Minibinder variants against an archaeal DUF3368 domain-containing protein

Target sequence: MKAVLNASPLIYLGKKRKTGLLRLVFEKVLVPVEVEEEIMKLCDSPEAVQLRDAIQEGWIEVKHSSENKKKQIAKLFSEIDEGEAAVIALALEGHRENVIIDDAEARTAAEYFELEVHGTLYIILEAYKRNIFKSKAEVMSMVNNMLRKGFYISSEVYARLLFLLDKLR

Starting binder: GYPQMLADFLEMFAQLDDEFRLALIRMFIKELQDNGYYRQAADIAAFLKQFKADYDAREARKASGLGPNQ

The predicted pose of the binder on its target:
């Protein structure tokens, strides 16, 4: 599974010192320059340090997106930011990789292009499914924190969450 | 009303490459449905079907033309 990442997974996973999960969940991880620049403004933060390390190690690839595609996306979706437009543009230029987007407006935009969209919660639950997380308590703590912050919940993620809750009885 | 919605659609459609026109057409269908223009939405859905088929055929020909000796 291949992914193009918005800022939210990099910020959330970075703050939890879990950026390395991306390497274990995805075959290929792409980040638009605009998103990299946004994260690097956080200077010495855990999210910025981990992103820099991942780029230097070569498993996150930073890519430029087409200015022409970003411009046309912005004409259609004036409510999404430059990084989000770049995520969509990069996926359209590439192999229509999965896009990891939590913002409702940007997710809707990607869906109009028929891109496959997942949120940051998907990454956590996919890692749990693959036995990368062994502790249900750890997973539920992260999930609860993300729900309180309003992260995207797909129907797939919701079903996995209900299954996890059933197992905690 | 519908005439103004259609005029706005056509103006935007003229400004976009075909890949982005696909997204615009889907957005317009949703807008029509949300405003109760179900017959018009069905007409635009039929247009989308043909437009997408034509677009996909052109993209397939481009991919086929790039393959053999590279």
């Amino acid at each position: 599974m291949k992914a193009v990442l918005n800022a939210s997974p990099l910020i959330y996973l970075g703050k939890k010192r879990k950026t390395g999960l991306l390497r274990l969940v995805f075959e290929k991880v792409l980040v638009p320059v605009e998103v990299e620049e946004e994260i690097m403004k956080l200077c010495d933060s855990p999210e910025a340090v981990q992103l820099r390390d991942a780029i230097q190690e070569g498993w996150i690839e930073v890519k430029h997106s087409s200015e022409n595609k970003k411009k046309q996306i912005a004409k259609l979706f004036s409510e999404i930011d430059e990084g989000e437009a770049a995520v969509i543009a990069l996926a359209l230029e590439g192999h229509r990789e999965n896009v990891i987007i939590d913002d409702a407006e940007a997710r809707t935009a990607a869906e109009y292009f028929e891109l496959e969209v997942h949120g940051t919660l998907y990454i956590i639950l996919e890692a749990y499914k693959r036995n990368i997380f062994k502790s249900k308590a750890e997973v539920m703590s992260m999930v609860n924190n993300m729900l309180r912050k309003g992260f995207y919940i797909s129907s797939e993620v919701y079903a996995r969450l209900l299954f996890l809750l059933d197992k905690l009885r | 009303g519908y005439p103004q919605m259609l005029a706005d659609f056509l103006e935007m459609f003229a400004q976009l490459d075909d890949e982005f026109r696909l997204a615009l057409i889907r957005m317009f269908i949703k807008e029509l449905q949300d405003n109760g223009y179900y017959r018009q939405a069905a007409d635009i859905a039929a247009f989308l079907k043909q437009f997408k088929a034509d677009y996909d055929a052109r993209e397939a020909r481009k991919a086929s033309g790039l393959g053999p000796n590279q």

All structures and binding changes described here were predicted by computer, not measured.

1. The first variant combined E19L, D56E and Q70R. On helix 2 of the binder, E19 had formed a salt bridge with target K69 and rested against target L92, while the other two positions made no steady contact. Computed binding went up, and all three replacements were kept. L19 gave up the salt bridge but still touched L92. A nonpolar neighbor may suit that leucine better, although the distant replacements could have contributed.

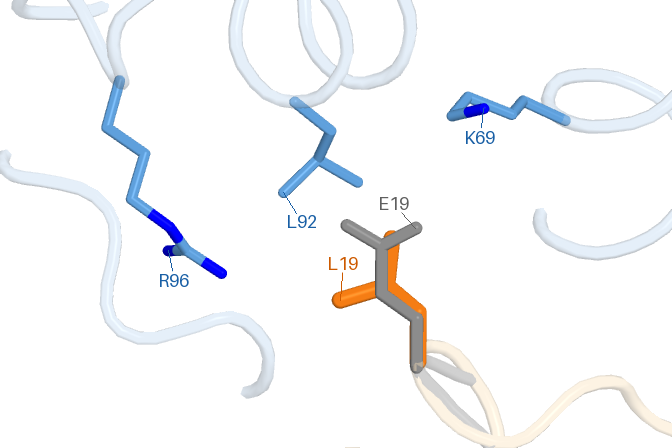
E19L beside target K69, L92 and R96, with the old side chain gray, the new one orange and target residues blue. Throughout, dashed lines are the polar contacts of just the one model drawn; the text goes by what most predictions agree on, which may be fewer bonds.

2. Next came L16F, D17W and K52E. In the binder's loop, L16 had touched target Q72 and L76, and D17 had hydrogen-bonded to Q72. On helix 3, K52 had paired with target E114. The combination was computed to be strongly unfavorable and was dropped. The binder could not be placed reliably, but bulky rings may have crowded the loop, and E52 would have offered E114 a like charge.

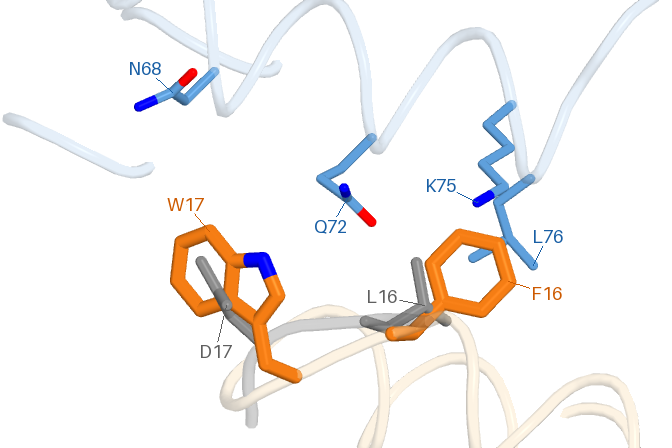
L16F and D17W with target N68, Q72, K75 and L76.

3. I29V on helix 2 and P68R near the binder's C-terminus replaced residues with no steady target contact. The pair was computed to be favorable, and this became the best design so far. Neither new side chain engaged the target, so the contacts did not explain the gain.

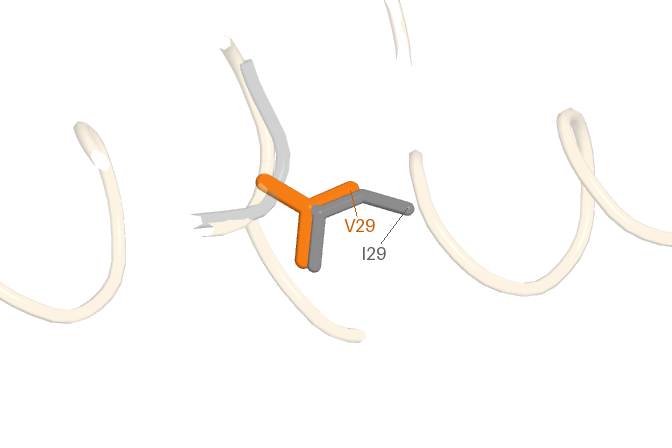
I29V, with no target residue close enough to draw.

4. L19I, A23I and R26Q all fell on helix 2. L19 had touched target L92, and A23 had sat against target Y112 and F113. R26 had lain along target Y112 and E114, hydrogen-bonding to the backbone of the first and forming a salt bridge with the second. Computed binding fell sharply, and the variant was discarded. Its pose was uncertain. Glutamine cannot form the salt bridge, and isoleucine may have been too large for the alanine's space.

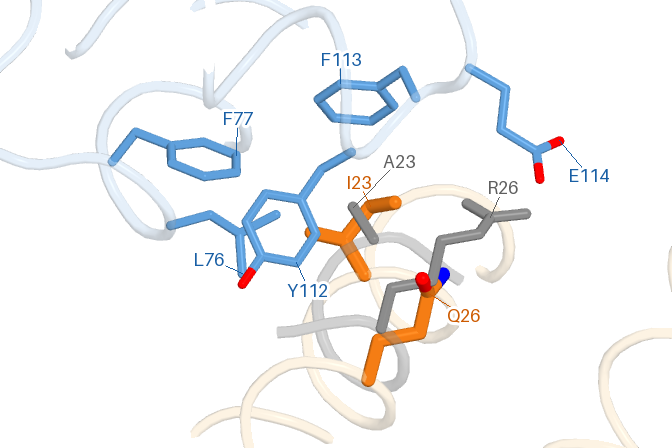
A23I and R26Q with target L76, F77, Y112, F113 and E114.

5. F13W on helix 1 was paired with I44M on helix 3, both at positions lacking steady target contact. Computed binding went down, so the pair was not kept. The new residues also stayed off the target, leaving no evident cause at the interface.

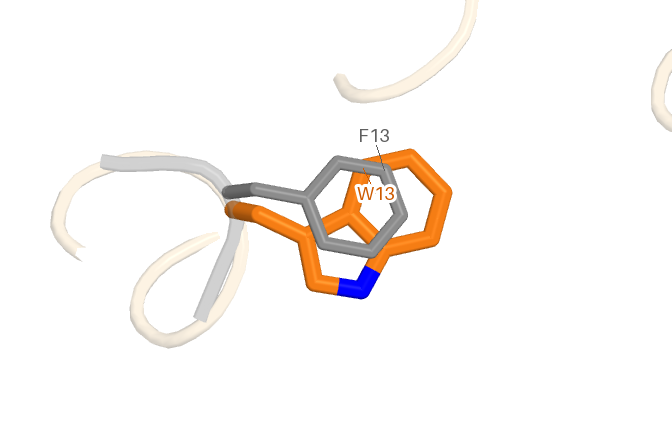
F13W, with no target residue within drawing range.

6. L16F returned with R26G, replacing the leucine against target Q72 and L76 and the arginine that held target Y112 and E114. The result was computed to be highly unfavorable and was set aside. No dependable binding geometry emerged. Glycine removes every side-chain interaction of R26 and tends to loosen helices, though F16 may have shared the blame.

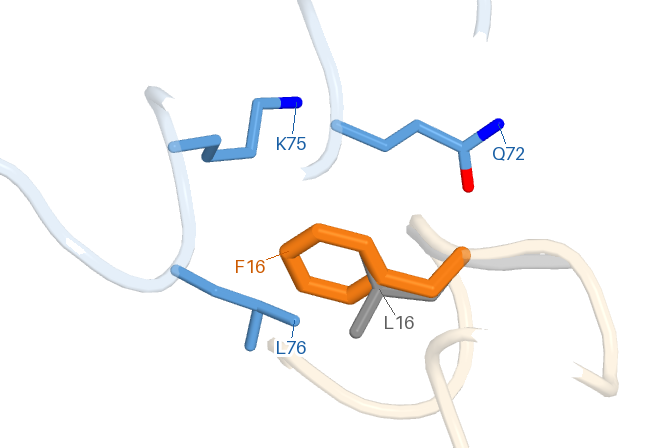
L16F with target Q72, K75 and L76.

7. This variant carried L16I, D17N and K30G. L16 had contacted target Q72 and L76, D17 had hydrogen-bonded to target N68 and Q72, and K30 had only grazed target Y112. A large drop in computed binding ruled it out. Without a trustworthy pose, the cause remained open: the loop may depend on the exact shape and charge of its residues, or glycine may have weakened helix 2.

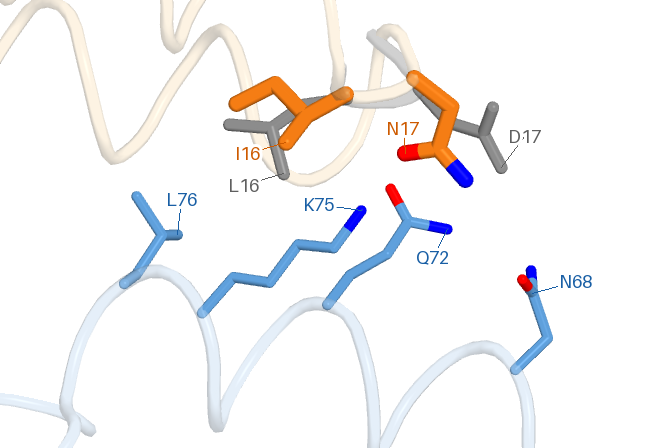
D17N and L16I, overlaid on the earlier design's pose, with target N68, Q72, K75 and L76.

8. R26V, M27Y and K30W reworked the stretch facing target Y112. R26 had also paired with target E114, M27 had reached target F77, and K30 had made only glancing contact. Computed binding went down steeply, and none was retained. The binder's position was unresolved. Valine cannot supply the arginine's polar interactions, and the added rings may have been hard to accommodate.

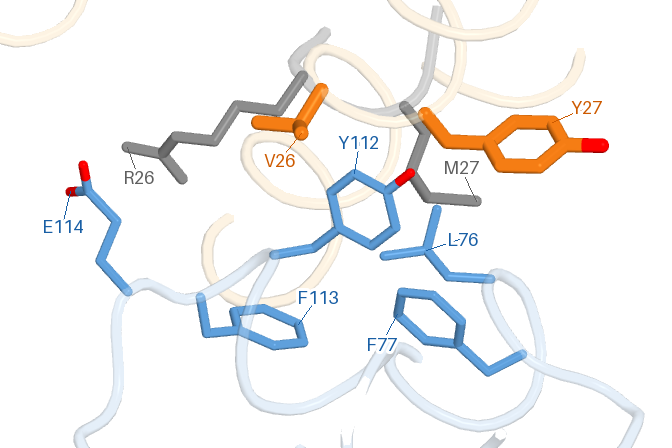
R26V and M27Y, superposed on the earlier design's pose, with target L76, F77, Y112, F113 and E114.

9. D17N and R26N put asparagine in place of the residue hydrogen-bonded to target N68 and Q72 and the one bound to target Y112 and E114. This was computed to be very unfavorable, and the best design so far stood. The predicted arrangement was unreliable. Asparagine can hydrogen-bond, but it lacks the charge of either residue and the reach of arginine, which may have mattered.

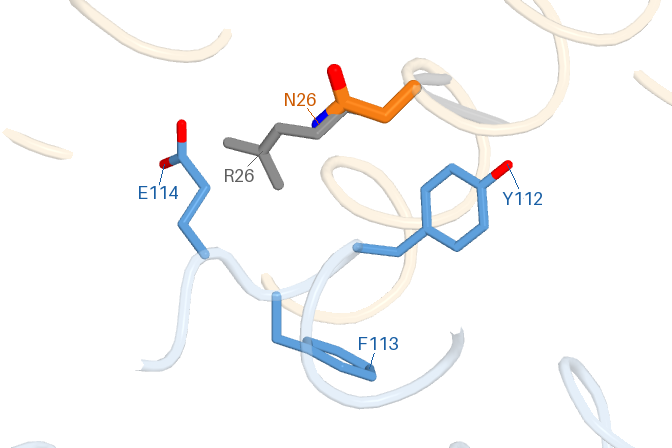
R26N, overlaid on the earlier design's pose, with target Y112, F113 and E114.

10. L10E and F13W on helix 1 were combined with I25M on helix 2. None of the old residues had steadily touched the target. Computed binding rose, and all three were carried forward. The new residues made no steady contact either, but binder F20 now reached target L76, perhaps through a small shift in how the helices sat. Since F13W also appeared in the unfavorable variant 5, it could not be credited by itself.

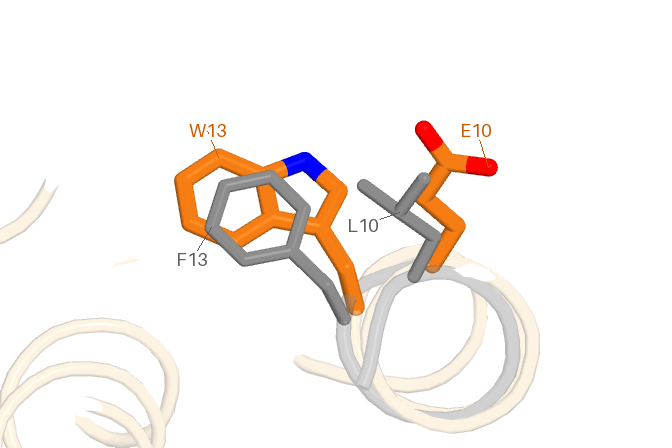
L10E and F13W, with no target residue near enough to show.

11. A23M, M27Y and K30L altered successive turns of helix 2. A23 had touched target Y112 and F113, M27 had lain across target L76, F77 and Y112, and K30 had brushed Y112. Computed binding was much lower, so the variant was abandoned. It had no well-defined pose. Extra bulk at 23 and 27 may have held the helix away from the aromatic patch.

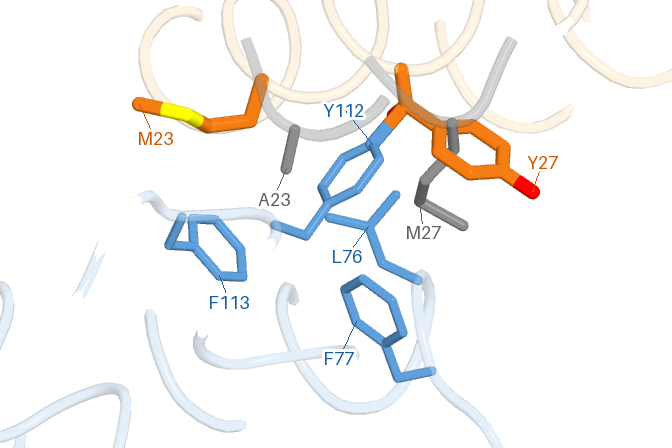
A23M and M27Y with target L76, F77, Y112 and F113.

12. L19R and F20A replaced the leucine against target L92 and the phenylalanine nestled among target K69, Q72, I73, L76 and F113. The pair was computed to be strongly unfavorable and was rejected. The complex could not be modelled with confidence. Alanine would leave the ring's pocket largely empty, and arginine would bring positive charge near target K69 and R96.

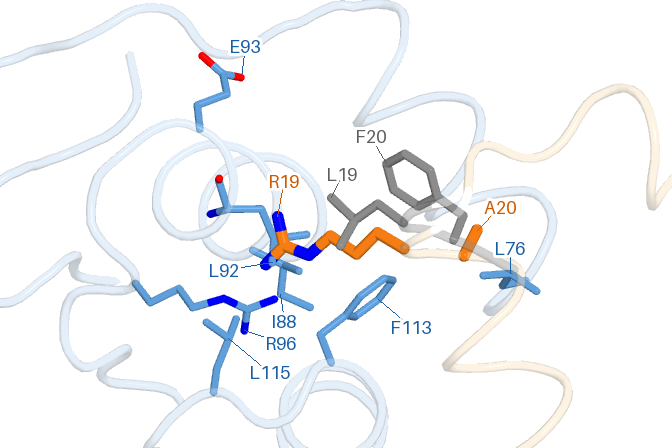
F20A and L19R, superposed on the earlier design's pose, with target residues including L76, L92, R96 and F113.

13. L24F and M27F put rings where L24 had touched target L76 and M27 had spanned target L76, F77 and Y112. Computed binding dropped greatly, and neither was kept. F24 still met L76, but F27 retained only Y112. Binder F20 lost L76 and binder L16 lost target Q72, while binder M12 gained L76 and binder Q15 gained target K75. The rigid rings probably shifted the binder into a poorer fit.

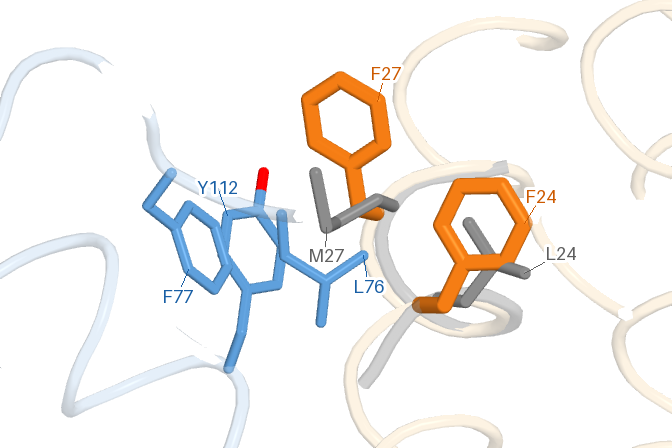
M27F and L24F with target L76, F77 and Y112.

14. L19N, A23M and K52Y changed the residues that had contacted target L92, target Y112 and F113, and target E114, respectively. The set was computed to be highly unfavorable and went no further. Its placement was doubtful. Tyrosine cannot replace the lysine's salt bridge, asparagine offers little nonpolar surface, and enlarging A23 may again have caused crowding.

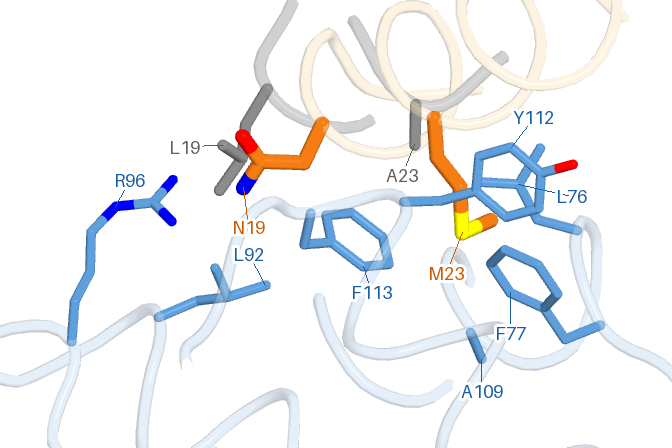
A23M and L19N, overlaid on the earlier design's pose, with target residues including L92, Y112 and F113.

15. L24F was tried with K30I and K52R. L24 had rested on target L76, K30 had skimmed target Y112, and K52 had paired with target E114. Computed binding went far down, leaving the best design so far unchanged. F24 kept L76, I30 settled against Y112, and R52 preserved the salt bridge. As in variant 13, however, binder M12 gained L76 while binder F20 lost it, suggesting that the shared L24F disturbed the fit.

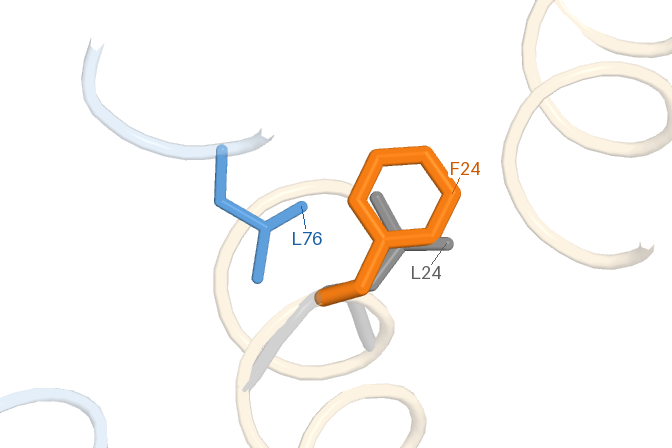
L24F with target L76.

16. L16F, R26K and M27L replaced the residues against target Q72 and L76, target Y112 and E114, and target L76, F77 and Y112, respectively. These were computed to be very unfavorable together and were not adopted. Most contacts survived, including the hydrogen bond and salt bridge at 26. F16 additionally reached target K75, to which binder Q15 now hydrogen-bonded. However, K26 no longer lay along E114, binder D17 fitted less closely against Q72, binder A23 lost Y112, and binder E56 approached the like-charged E114. These small losses may have added up.

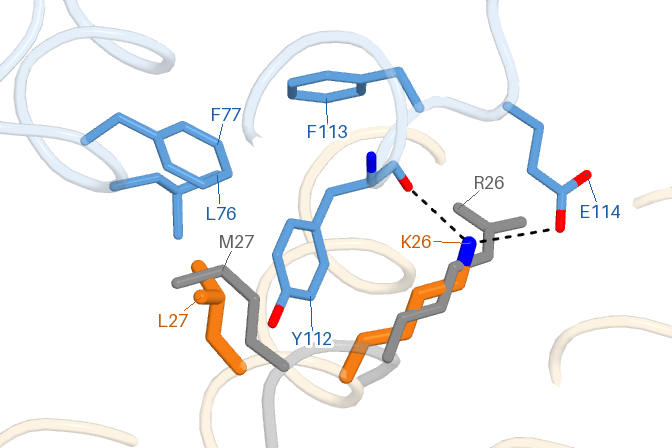
R26K and M27L with target L76, F77, Y112, F113 and E114.

The best design overall was variant 10, carrying L10E, F13W, E19L, I25M, I29V, D56E, P68R and Q70R. It had a confidently modelled interface and far better computed binding than the starting binder.

Final binder: GYPQMLADFEEMWAQLDDLFRLALMRMFVKELQDNGYYRQAADIAAFLKQFKADYEAREARKASGLGRNR

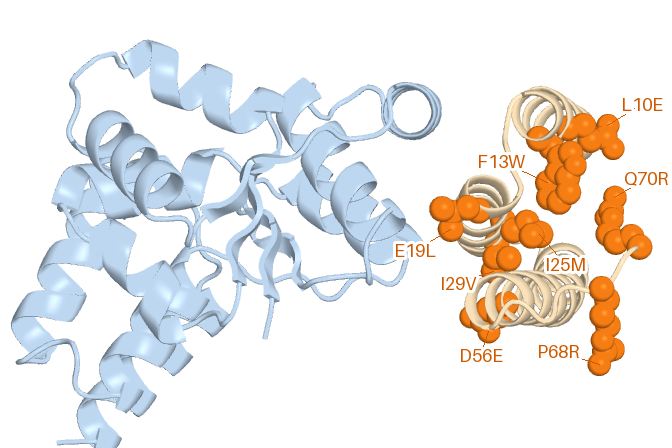
The final complex, with the target pale blue, the binder pale orange and side chains that differ from the start as orange spheres.

The predictions favored a nonpolar face on binder helix 2, flanked by polar interactions. At its center, aromatic F20 sat among target I73, L76 and F113, small A23 met target Y112 and F113, L24 covered L76, and flexible M27 spanned L76, F77 and Y112. Binder L19 touched target L92, and binder M12 touched target K75. At one edge, binder L16 lay against target Q72 and L76 while binder D17 hydrogen-bonded to target N68 and Q72. At the other, binder R26 held the backbone of target Y112 and, with binder K52, supplied positive charge to target E114.

The predictions argued against enlarging binder positions 16, 23, 24 or 27, shrinking F20, replacing D17 or R26, and removing the positive charge at 52. No replacement was tested alone, so these are inferences from combinations. Every gain in computed binding left those residues intact, and apart from E19L, the retained replacements lay outside the interface.